Editing a nanobody against a DUF1830 domain-containing protein

The target was a DUF1830 domain-containing protein from Cyanophyceae.

Target sequence: MAQMSAALFDERFEQILCGYVNTTRQVQILRIANPISSWFERVIFPGQRILFFALPITYLEIYSSEIPSTVLMDKILCDRLRINS

Starting nanobody, numbered sequentially along the chain like the target: EVQLLESGGGEVQPGGSLRLSCAASGFTVSSSIMSWYRQAPGKQREWVSTITSAGSTYYAESVKGRFTISRDNAKNTLYLQMSSLRAEDTAVYYCAKLYPGDTVVNEENMEYWGQGTLVTVKP

Predicted structure:
């Protein structure tokens, strides 16, 4: 457990550039929950793309914008969203 | 005063090559996240490529394998080497600097923009 925690801060764990496209017909709210701190929250319209840096071990959270409350719709590992160089 | 000055645009035949330059002053390119964008007539500006302060490079799928982003730290200059050019690459190309600490690379997150340089790929 302690070795795994230290490995998360190892120089081998670098941020990657990720891409996501809202392929639905609904407005989405995107969040990245960094284990240390949150970095962003963005509203993404249908067809819109966002490019962002994230640690590969973090998750992109996708929420509905439905009233009266937002609902978590998906949680995608950022490593799966990697834009390869 | 921060300035980004693109150059190297011009007319080229399909399959040809051009190298774009973006001379920077007022900040250090090697310490910044730098991007190229392009805008064809009547279209939205689109992301082309990004280089990080660490030197990692990223490309839009439409240009991957044909374009190479690079920099010369001694000249404080960003480059885009374009090869195998196609008609759809015709656009005004812009270099841009991301806000320090910003992690979103969309155009609305760029702190500074160059004036643009026109690339025309003739049929």
């Amino acid at each position: 457990m302690a070795q795994m925690s230290a490995a998360l801060f190892d120089e081998r764990f670098e941020q990657i550039l990720c891409g996501y496209v809202n392929t639905t017909r609904q407005v989405q709210i995107l969040r990245i929950a960094n284990p240390i701190s949150s970095w962003f929250e963005r509203v993404i319209f249908p067809g819109q793309r966002i490019l962002f840096f994230a640690l590969p071990i973090t998750y992109l959270e996708i929420y509905s914008s439905e009233i009266p409350s937002t609902v978590l719709m998906d949680k995608i590992l950022c490593d799966r969203l990697r834009i390869n160089s | 005063e921060v300035q980004l000055l693109e150059s190297g645009g011009g007319e080229v035949q399909p399959g040809g090559s051009l190298r774009l330059s973006c001379a920077a002053s007022g900040f250090t390119v090697s310490s910044s996240i730098m991007s190229w964008y392009r805008q064809a007539p009547g279209k939205q500006r689109e992301w082309v490529s990004t280089i990080t302060s660490a030197g990692s490079t990223y490309y839009a799928e439409s240009v991957k394998g044909r374009f190479t982003i690079s920099r010369d730290n001694a000249k404080n200059t960003l480059y885009l080497q374009m090869s195998s050019l196609r008609a759809e690459d015709t656009a005004v190309y812009y270099c841009a600097k991301l806000y320090p600490g910003d992690t979103v690379v969309n155009e609305e997150n760029m702190e500074y923009w160059g004036q643009g340089t026109l690339v025309t790929v003739k049929p």

Every structure and binding outcome here was predicted from modeled complexes of the two proteins, and none was measured.

The first design carried S53R in CDR2 and T103V in CDR3. It was a keeper, predicted to bind better than the start, and became the incumbent, the design on which further edits were made. Binder V103 kept threonine's backbone hydrogen bond with target F53, and binder V105 gained packing against target L51. R53 grazed target F9, whereas serine had made no lasting contact. Closer nonpolar packing along CDR3 may have helped, but neither edit could be credited alone.

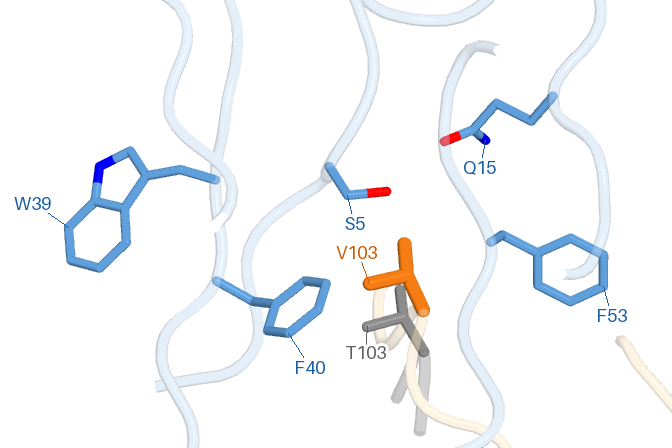
T103V is shown with the old side chain in gray, the new one in orange, and target residues including Q15, F40 and F53 in blue. Here and below, any dashes link polar atoms that lie close in one sampled model; the description keeps to bonds found in a majority of the models.

When I33Y in CDR1 and N106I in CDR3 were introduced, the predicted complex was far weaker, and both were discarded. In the incumbent, I33 rested on target F53, while N106 lay against target I50 and hydrogen bonded to the backbone of R49 and L51. The variant could not be placed reliably on the target. An isoleucine side chain cannot form hydrogen bonds, which offered one plausible cause.

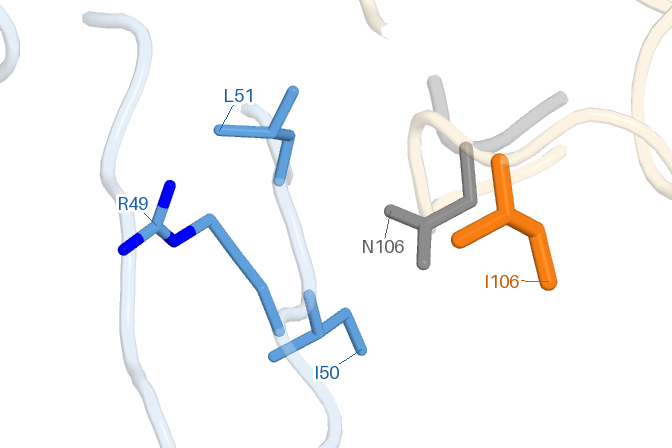
N106I is overlaid on the earlier design's pose beside target R49, I50 and L51.

According to the prediction, T50I with V105Y made the binder much worse at holding the target. Binder T50 had only skimmed target F53, but V105 had packed against target L51 and F53 and paired its backbone with L51. No dependable pose emerged. Tyrosine may have been too large for a place where the two backbones ran so close.

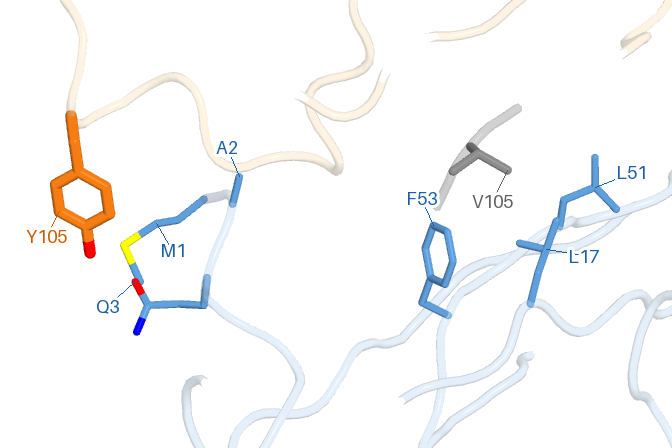
V105Y is overlaid on the earlier design's pose near target L17, L51 and F53.

Our model suggested that S56R and Y59F, both in CDR2, left recognition of the target about the same, so the incumbent stayed. R56 formed a hydrogen bond to the backbone of target Q15, where serine had lacked a partner. However, F59 gave up tyrosine's packing on target S85 and merely brushed I83, and binder K64 lost its packing on target N84. The gain and losses may have offset each other.

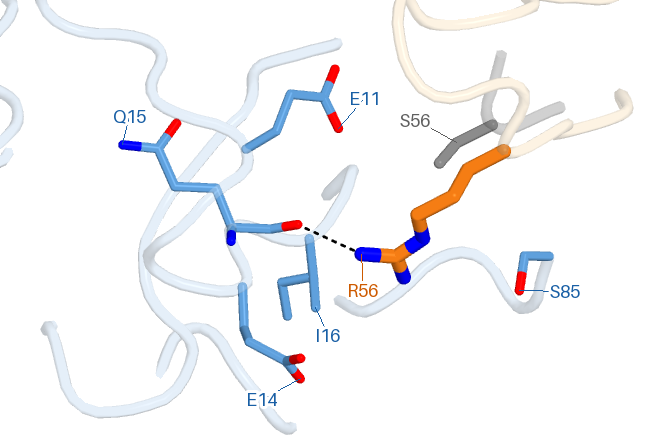
S56R is shown with target E11, E14, Q15, I16 and S85.

What V104D and N106Y did to predicted binding was reduce it sharply, leaving no trustworthy pose. Both original residues had touched target I50, and N106 had also bonded to the target backbone. A charge against a nonpolar surface is usually costly, and tyrosine cannot reproduce the compact amide of asparagine, so either edit could have been responsible.

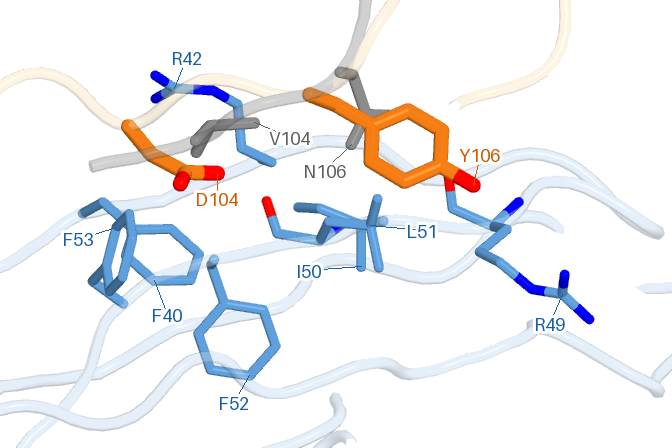
V104D and N106Y are overlaid on the earlier design's pose with target F40, R42 and R49 through F53.

Binding was next assessed for V103G with N109D, and this design was predicted to bind about as strongly as the incumbent, which remained in place. G103 preserved the hydrogen bond with target F53, as a backbone bond needs no side chain. D109 turned asparagine's faint contact with target R42 into a salt bridge. Binder D102 also gained packing on target F40, and binder K64 exchanged packing on target N84 for a hydrogen bond. Glycine's flexibility might have canceled the benefit of the new contacts.

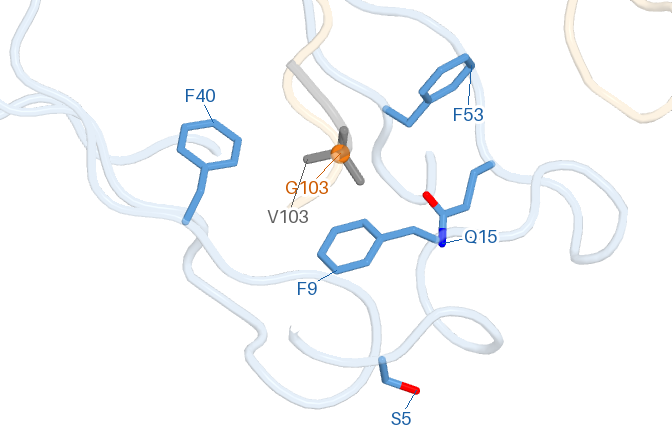
V103G is shown with target S5, F9, Q15, F40 and F53.

The V105E and N109E design was one to drop, with far poorer predicted binding and no reliable placement. Binder N109 had sat within reach of target R42, a reasonable neighbor for an acid, whereas V105 had lain on target L51 and F53. Burying glutamate against those hydrophobic side chains seemed the likelier problem.

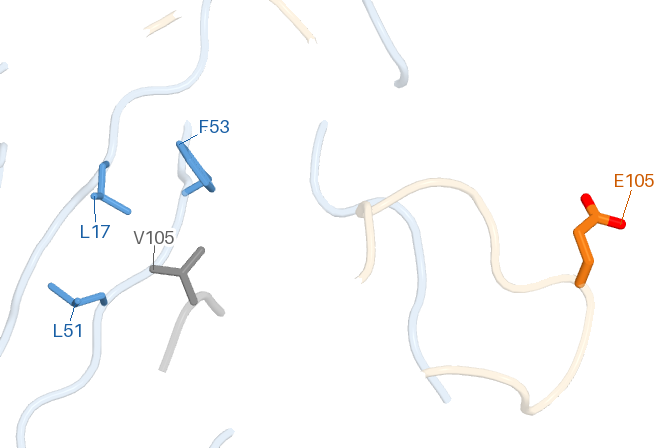
V105E is overlaid on the earlier design's pose with target L17, L51 and F53.

With S56D and V104S introduced, the modeled complex was much weaker and its arrangement uncertain. Binder S56 had no steady contact to lose, while V104 had packed against target I50. Small, polar serine probably covered that surface poorly, although the new acid at 56 may also have contributed.

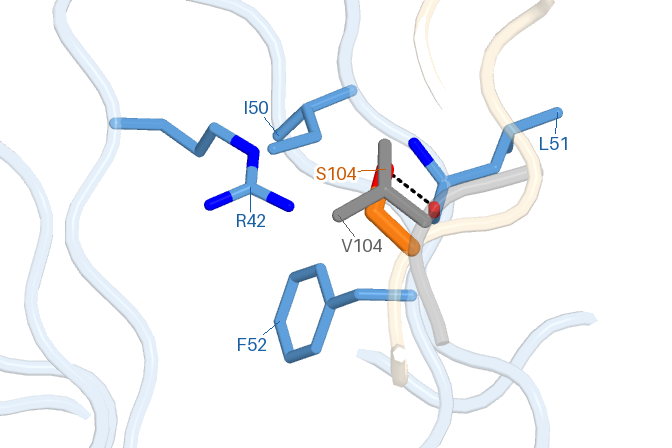
V104S is shown with target R42, I50, L51 and F52.

By the prediction, D102T and V104D left the binder far less able to hold the target, and no convincing pose was found. Binder D102 had made no persistent contact, so suspicion again fell on the loss of valine against target I50. Three designs with different companion edits now suggested that binder position 104 disfavored polar side chains.

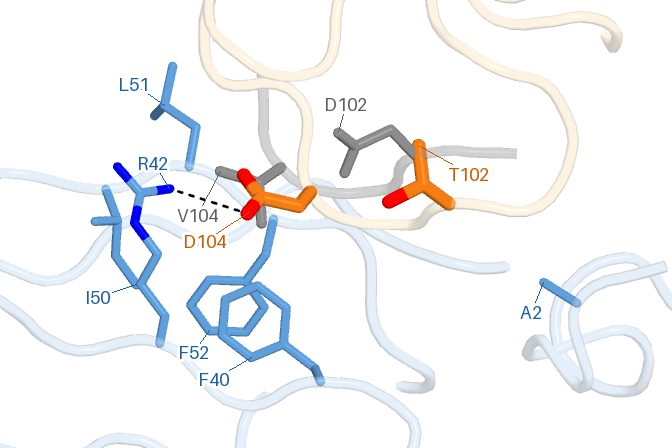
V104D and D102T are shown with target residues including F40, R42 and I50.

Our model suggested that Y58F with Y59R hindered recognition of the target, and the pair was set aside. F58 retained tyrosine's packing on target L17, F53 and S85. R59 still lay against target S85 and added a hydrogen bond to its backbone, while binder K64 lost packing on target N84. These modest changes did not clearly explain the decline.

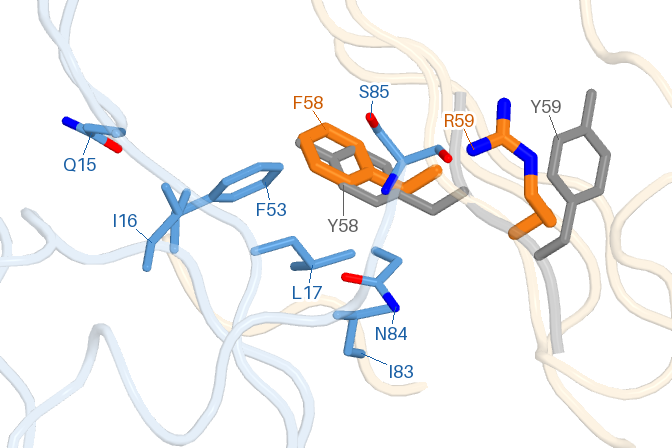
Y58F and Y59R are shown with target residues including L17, F53, N84 and S85.

The effect of V105I and N109D on predicted binding was to improve it, and this design became the incumbent. I105 kept valine's backbone bond with target L51 and its packing on L51 and F53, and also reached target L17. Isoleucine adds one carbon while keeping the branched shape that suits an extended strand. D109 again replaced a faint contact with a salt bridge to target R42. Both changes made chemical sense, though their shares of the gain were not separated.

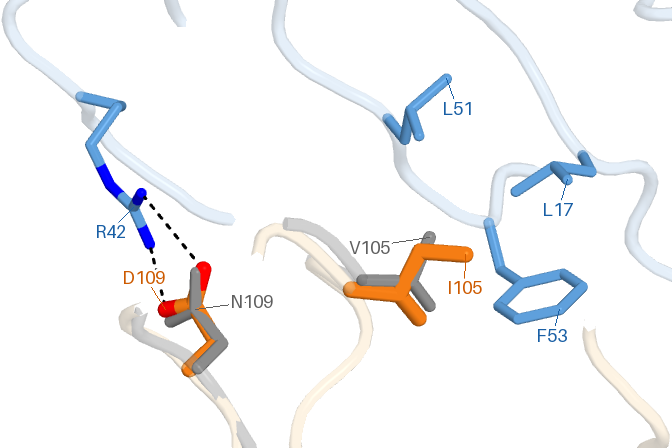
V105I and N109D are shown with target L17, R42, L51 and F53.

Assessed for binding, the design with A54G and E111Q was predicted to hold far less strongly than the incumbent. Neither original residue had a steady target contact. Afterward, G54 just grazed target E11, and Q111 still had no partner. The contacts did not account for so large a loss.

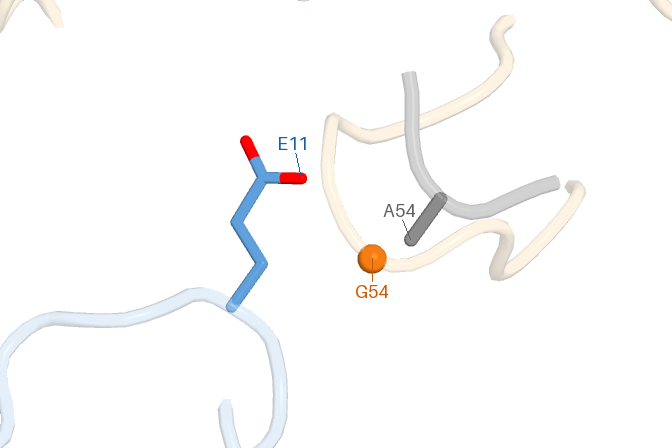
A54G is shown with target E11.

The Y58W and N106F design was dropped, as it was expected to bind much worse and had no credible pose. Binder Y58 had covered target L17, F53 and S85, and N106 had bonded to the backbone of target R49 and L51. Phenylalanine removed the amide suited to those bonds, and tryptophan may have crowded the tyrosine's site.

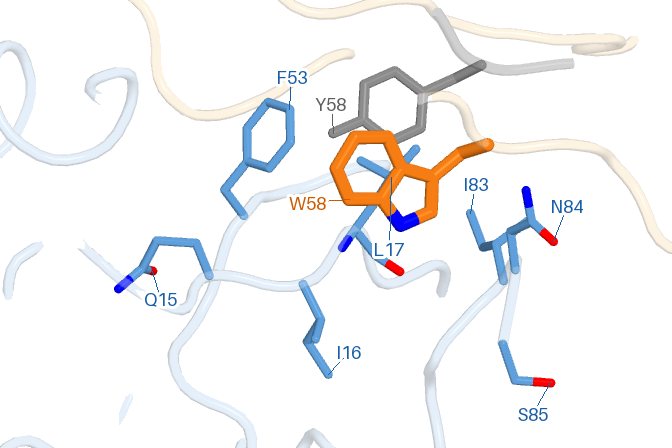
Y58W is shown with target residues including L17, F53, I83 and S85.

When I33V was introduced with the reversal I105V, the computed complex was far weaker. V33 still packed on target F53, as isoleucine had. V105 kept its contacts with target L51 and F53 but lost L17, and new packing between binder V103 and target S38 evidently did not compensate. This hinted that the extra carbon at 105 mattered, although both side chains had been shortened together.

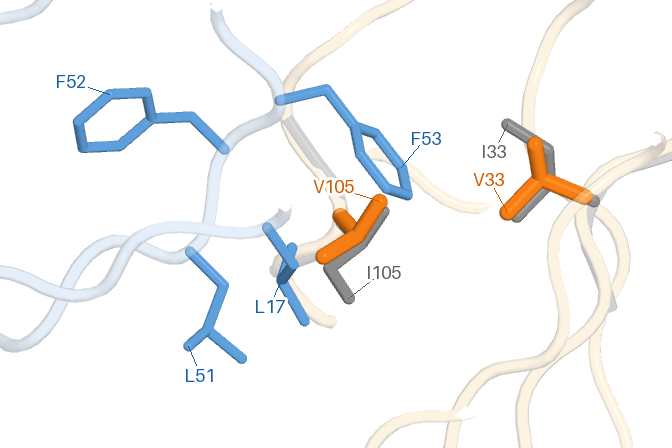
I105V and I33V are shown with target L17, L51, F52 and F53.

According to the prediction, I33V with M110Y made the binder neither better nor worse at holding the target, and the edits were not kept. Packing between binder position 33 and target F53 faded to a light touch, and neither residue at 110 engaged the target. Since I33V was tolerated here, I105V looked the more likely cause of the preceding loss.

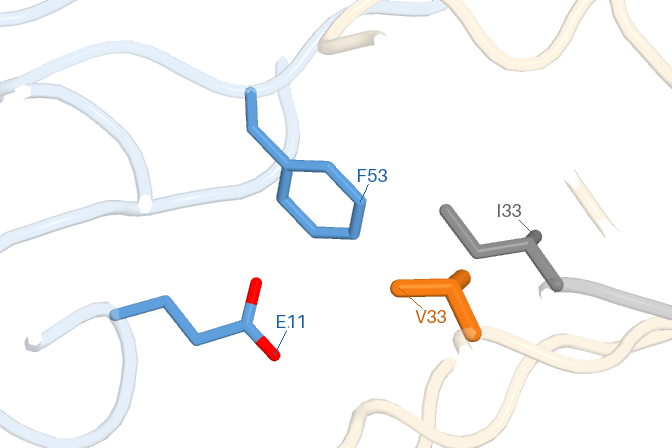
I33V is shown with target E11 and F53.

Our model suggested that I33Y with N106L greatly hindered recognition. The binder shifted, and L106 abandoned asparagine's bonding pattern to take the contacts that I105 had made with target L17, L51 and F53, as though CDR3 had slipped by one residue. Y33 stayed on target F53 and added packing and a hydrogen bond with Q15, while binder T50, T52 and G101 also gained contacts. Yet binder V103 lost its backbone bond with target F53, V104 its packing on target F40, and K64 its bond to target S85. The new contacts apparently could not replace the original alignment.

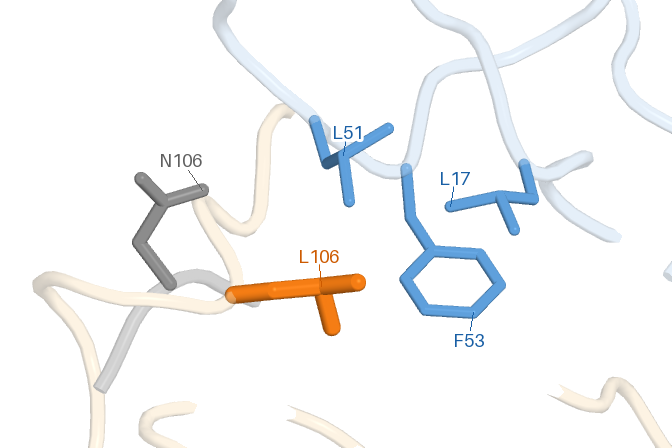
N106L is shown with target L17, L51 and F53, with the old binder overlaid on the new pose.

What T52F and T57H did to computed binding was lower it steeply, with no clear pose remaining. Binder T52 had packed against target F53, while T57 had scarcely reached target S85. A phenyl ring may not have fit in the space that threonine occupied.

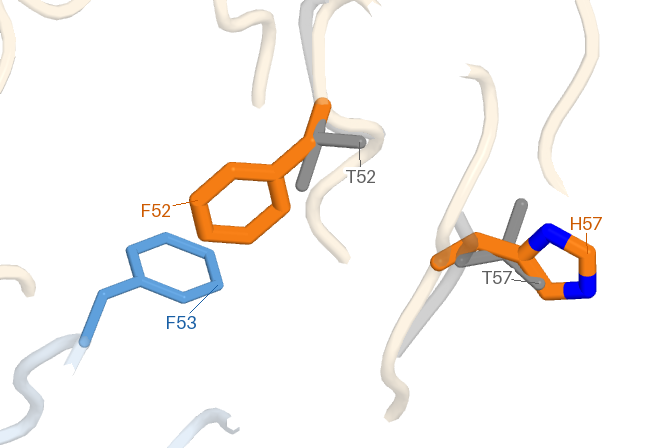
T52F and T57H are overlaid on the earlier design's pose beside target F53.

Binding was then assessed for V104W with D109V, and the design was predicted to bind far less strongly than the incumbent. Binder V104 had nestled against target F40 and I50, and D109 had paired with target R42. The variant's placement was unreliable, but valine could not supply the lost charge, and tryptophan was plausibly too bulky despite being hydrophobic.

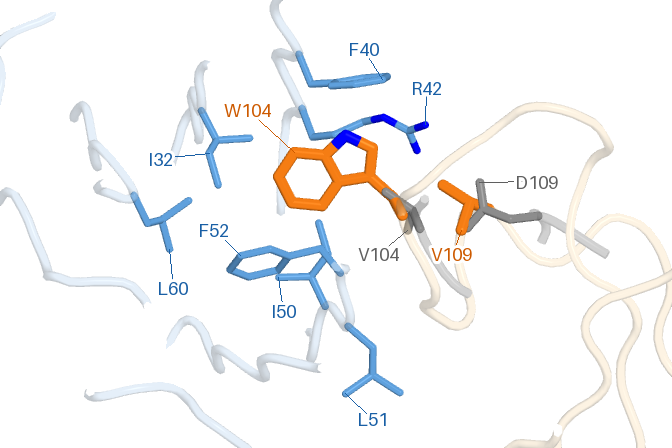
V104W and D109V are shown with target residues including F40, R42 and I50.

The Y99R and D102S design was a keeper, predicted to bind better, and it replaced the incumbent. Neither CDR3 position made a steady target contact before or after, and binder K64 lost a hydrogen bond to the backbone of target S85. The contacts therefore left the gain unexplained, though a change in loop shape or overall charge was possible.

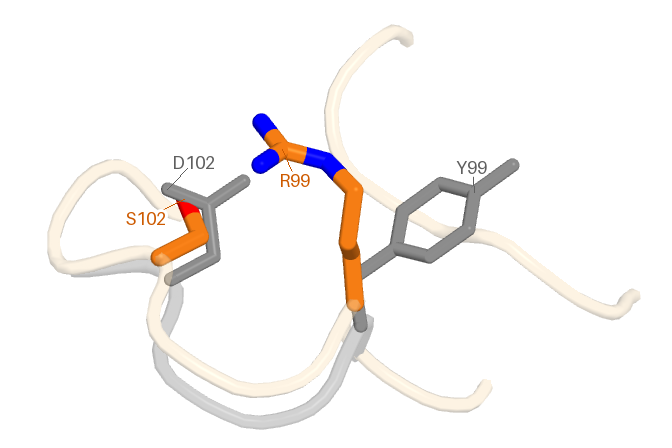
D102S and Y99R are shown with no target residue close enough to be drawn.

That design was the best overall. It carried S53R, Y99R, D102S, T103V, V105I and N109D, had a confidently modeled interface, and was predicted to bind far better than the start.

Final sequence: EVQLLESGGGEVQPGGSLRLSCAASGFTVSSSIMSWYRQAPGKQREWVSTITRAGSTYYAESVKGRFTISRDNAKNTLYLQMSSLRAEDTAVYYCAKLRPGSVVINEEDMEYWGQGTLVTVKP

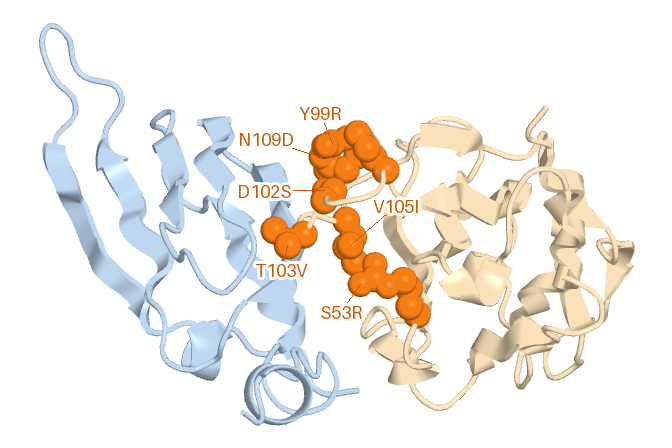
The whole final complex is shown with the target in pale blue, the binder in pale orange, and side chains that differ from the start as orange spheres.

The predictions favored a binder that laid CDR3 residues 103 to 106 along the target strand from R49 to F53. Binder position 103 bonded through its backbone whether it held threonine, glycine or valine. Position 104 was best served by compact, nonpolar valine against target F40, R42 and I50, and position 105 by isoleucine spanning target L17, L51 and F53. Asparagine at 106 supplied hydrogen bonds to the target backbone, and the binder acids E108 and D109 paired with target R42. Outside CDR3, binder W47 and Y58 brought aromatic rings, and T52 a small side chain, to the hydrophobic patch of target L17, L51 and F53, while binder K64 met target N84 and S85.

The predictions disfavored designs with polar or bulky residues at binder positions 104 and 105, hydrophobic or aromatic replacements for N106, or larger side chains at 52 and 58. Because edits came in pairs, these preferences remained inferences. Overall, the modeled complexes favored keeping the backbone pairing intact, filling the hydrophobic patch without crowding it, and placing negative charge beside target R42.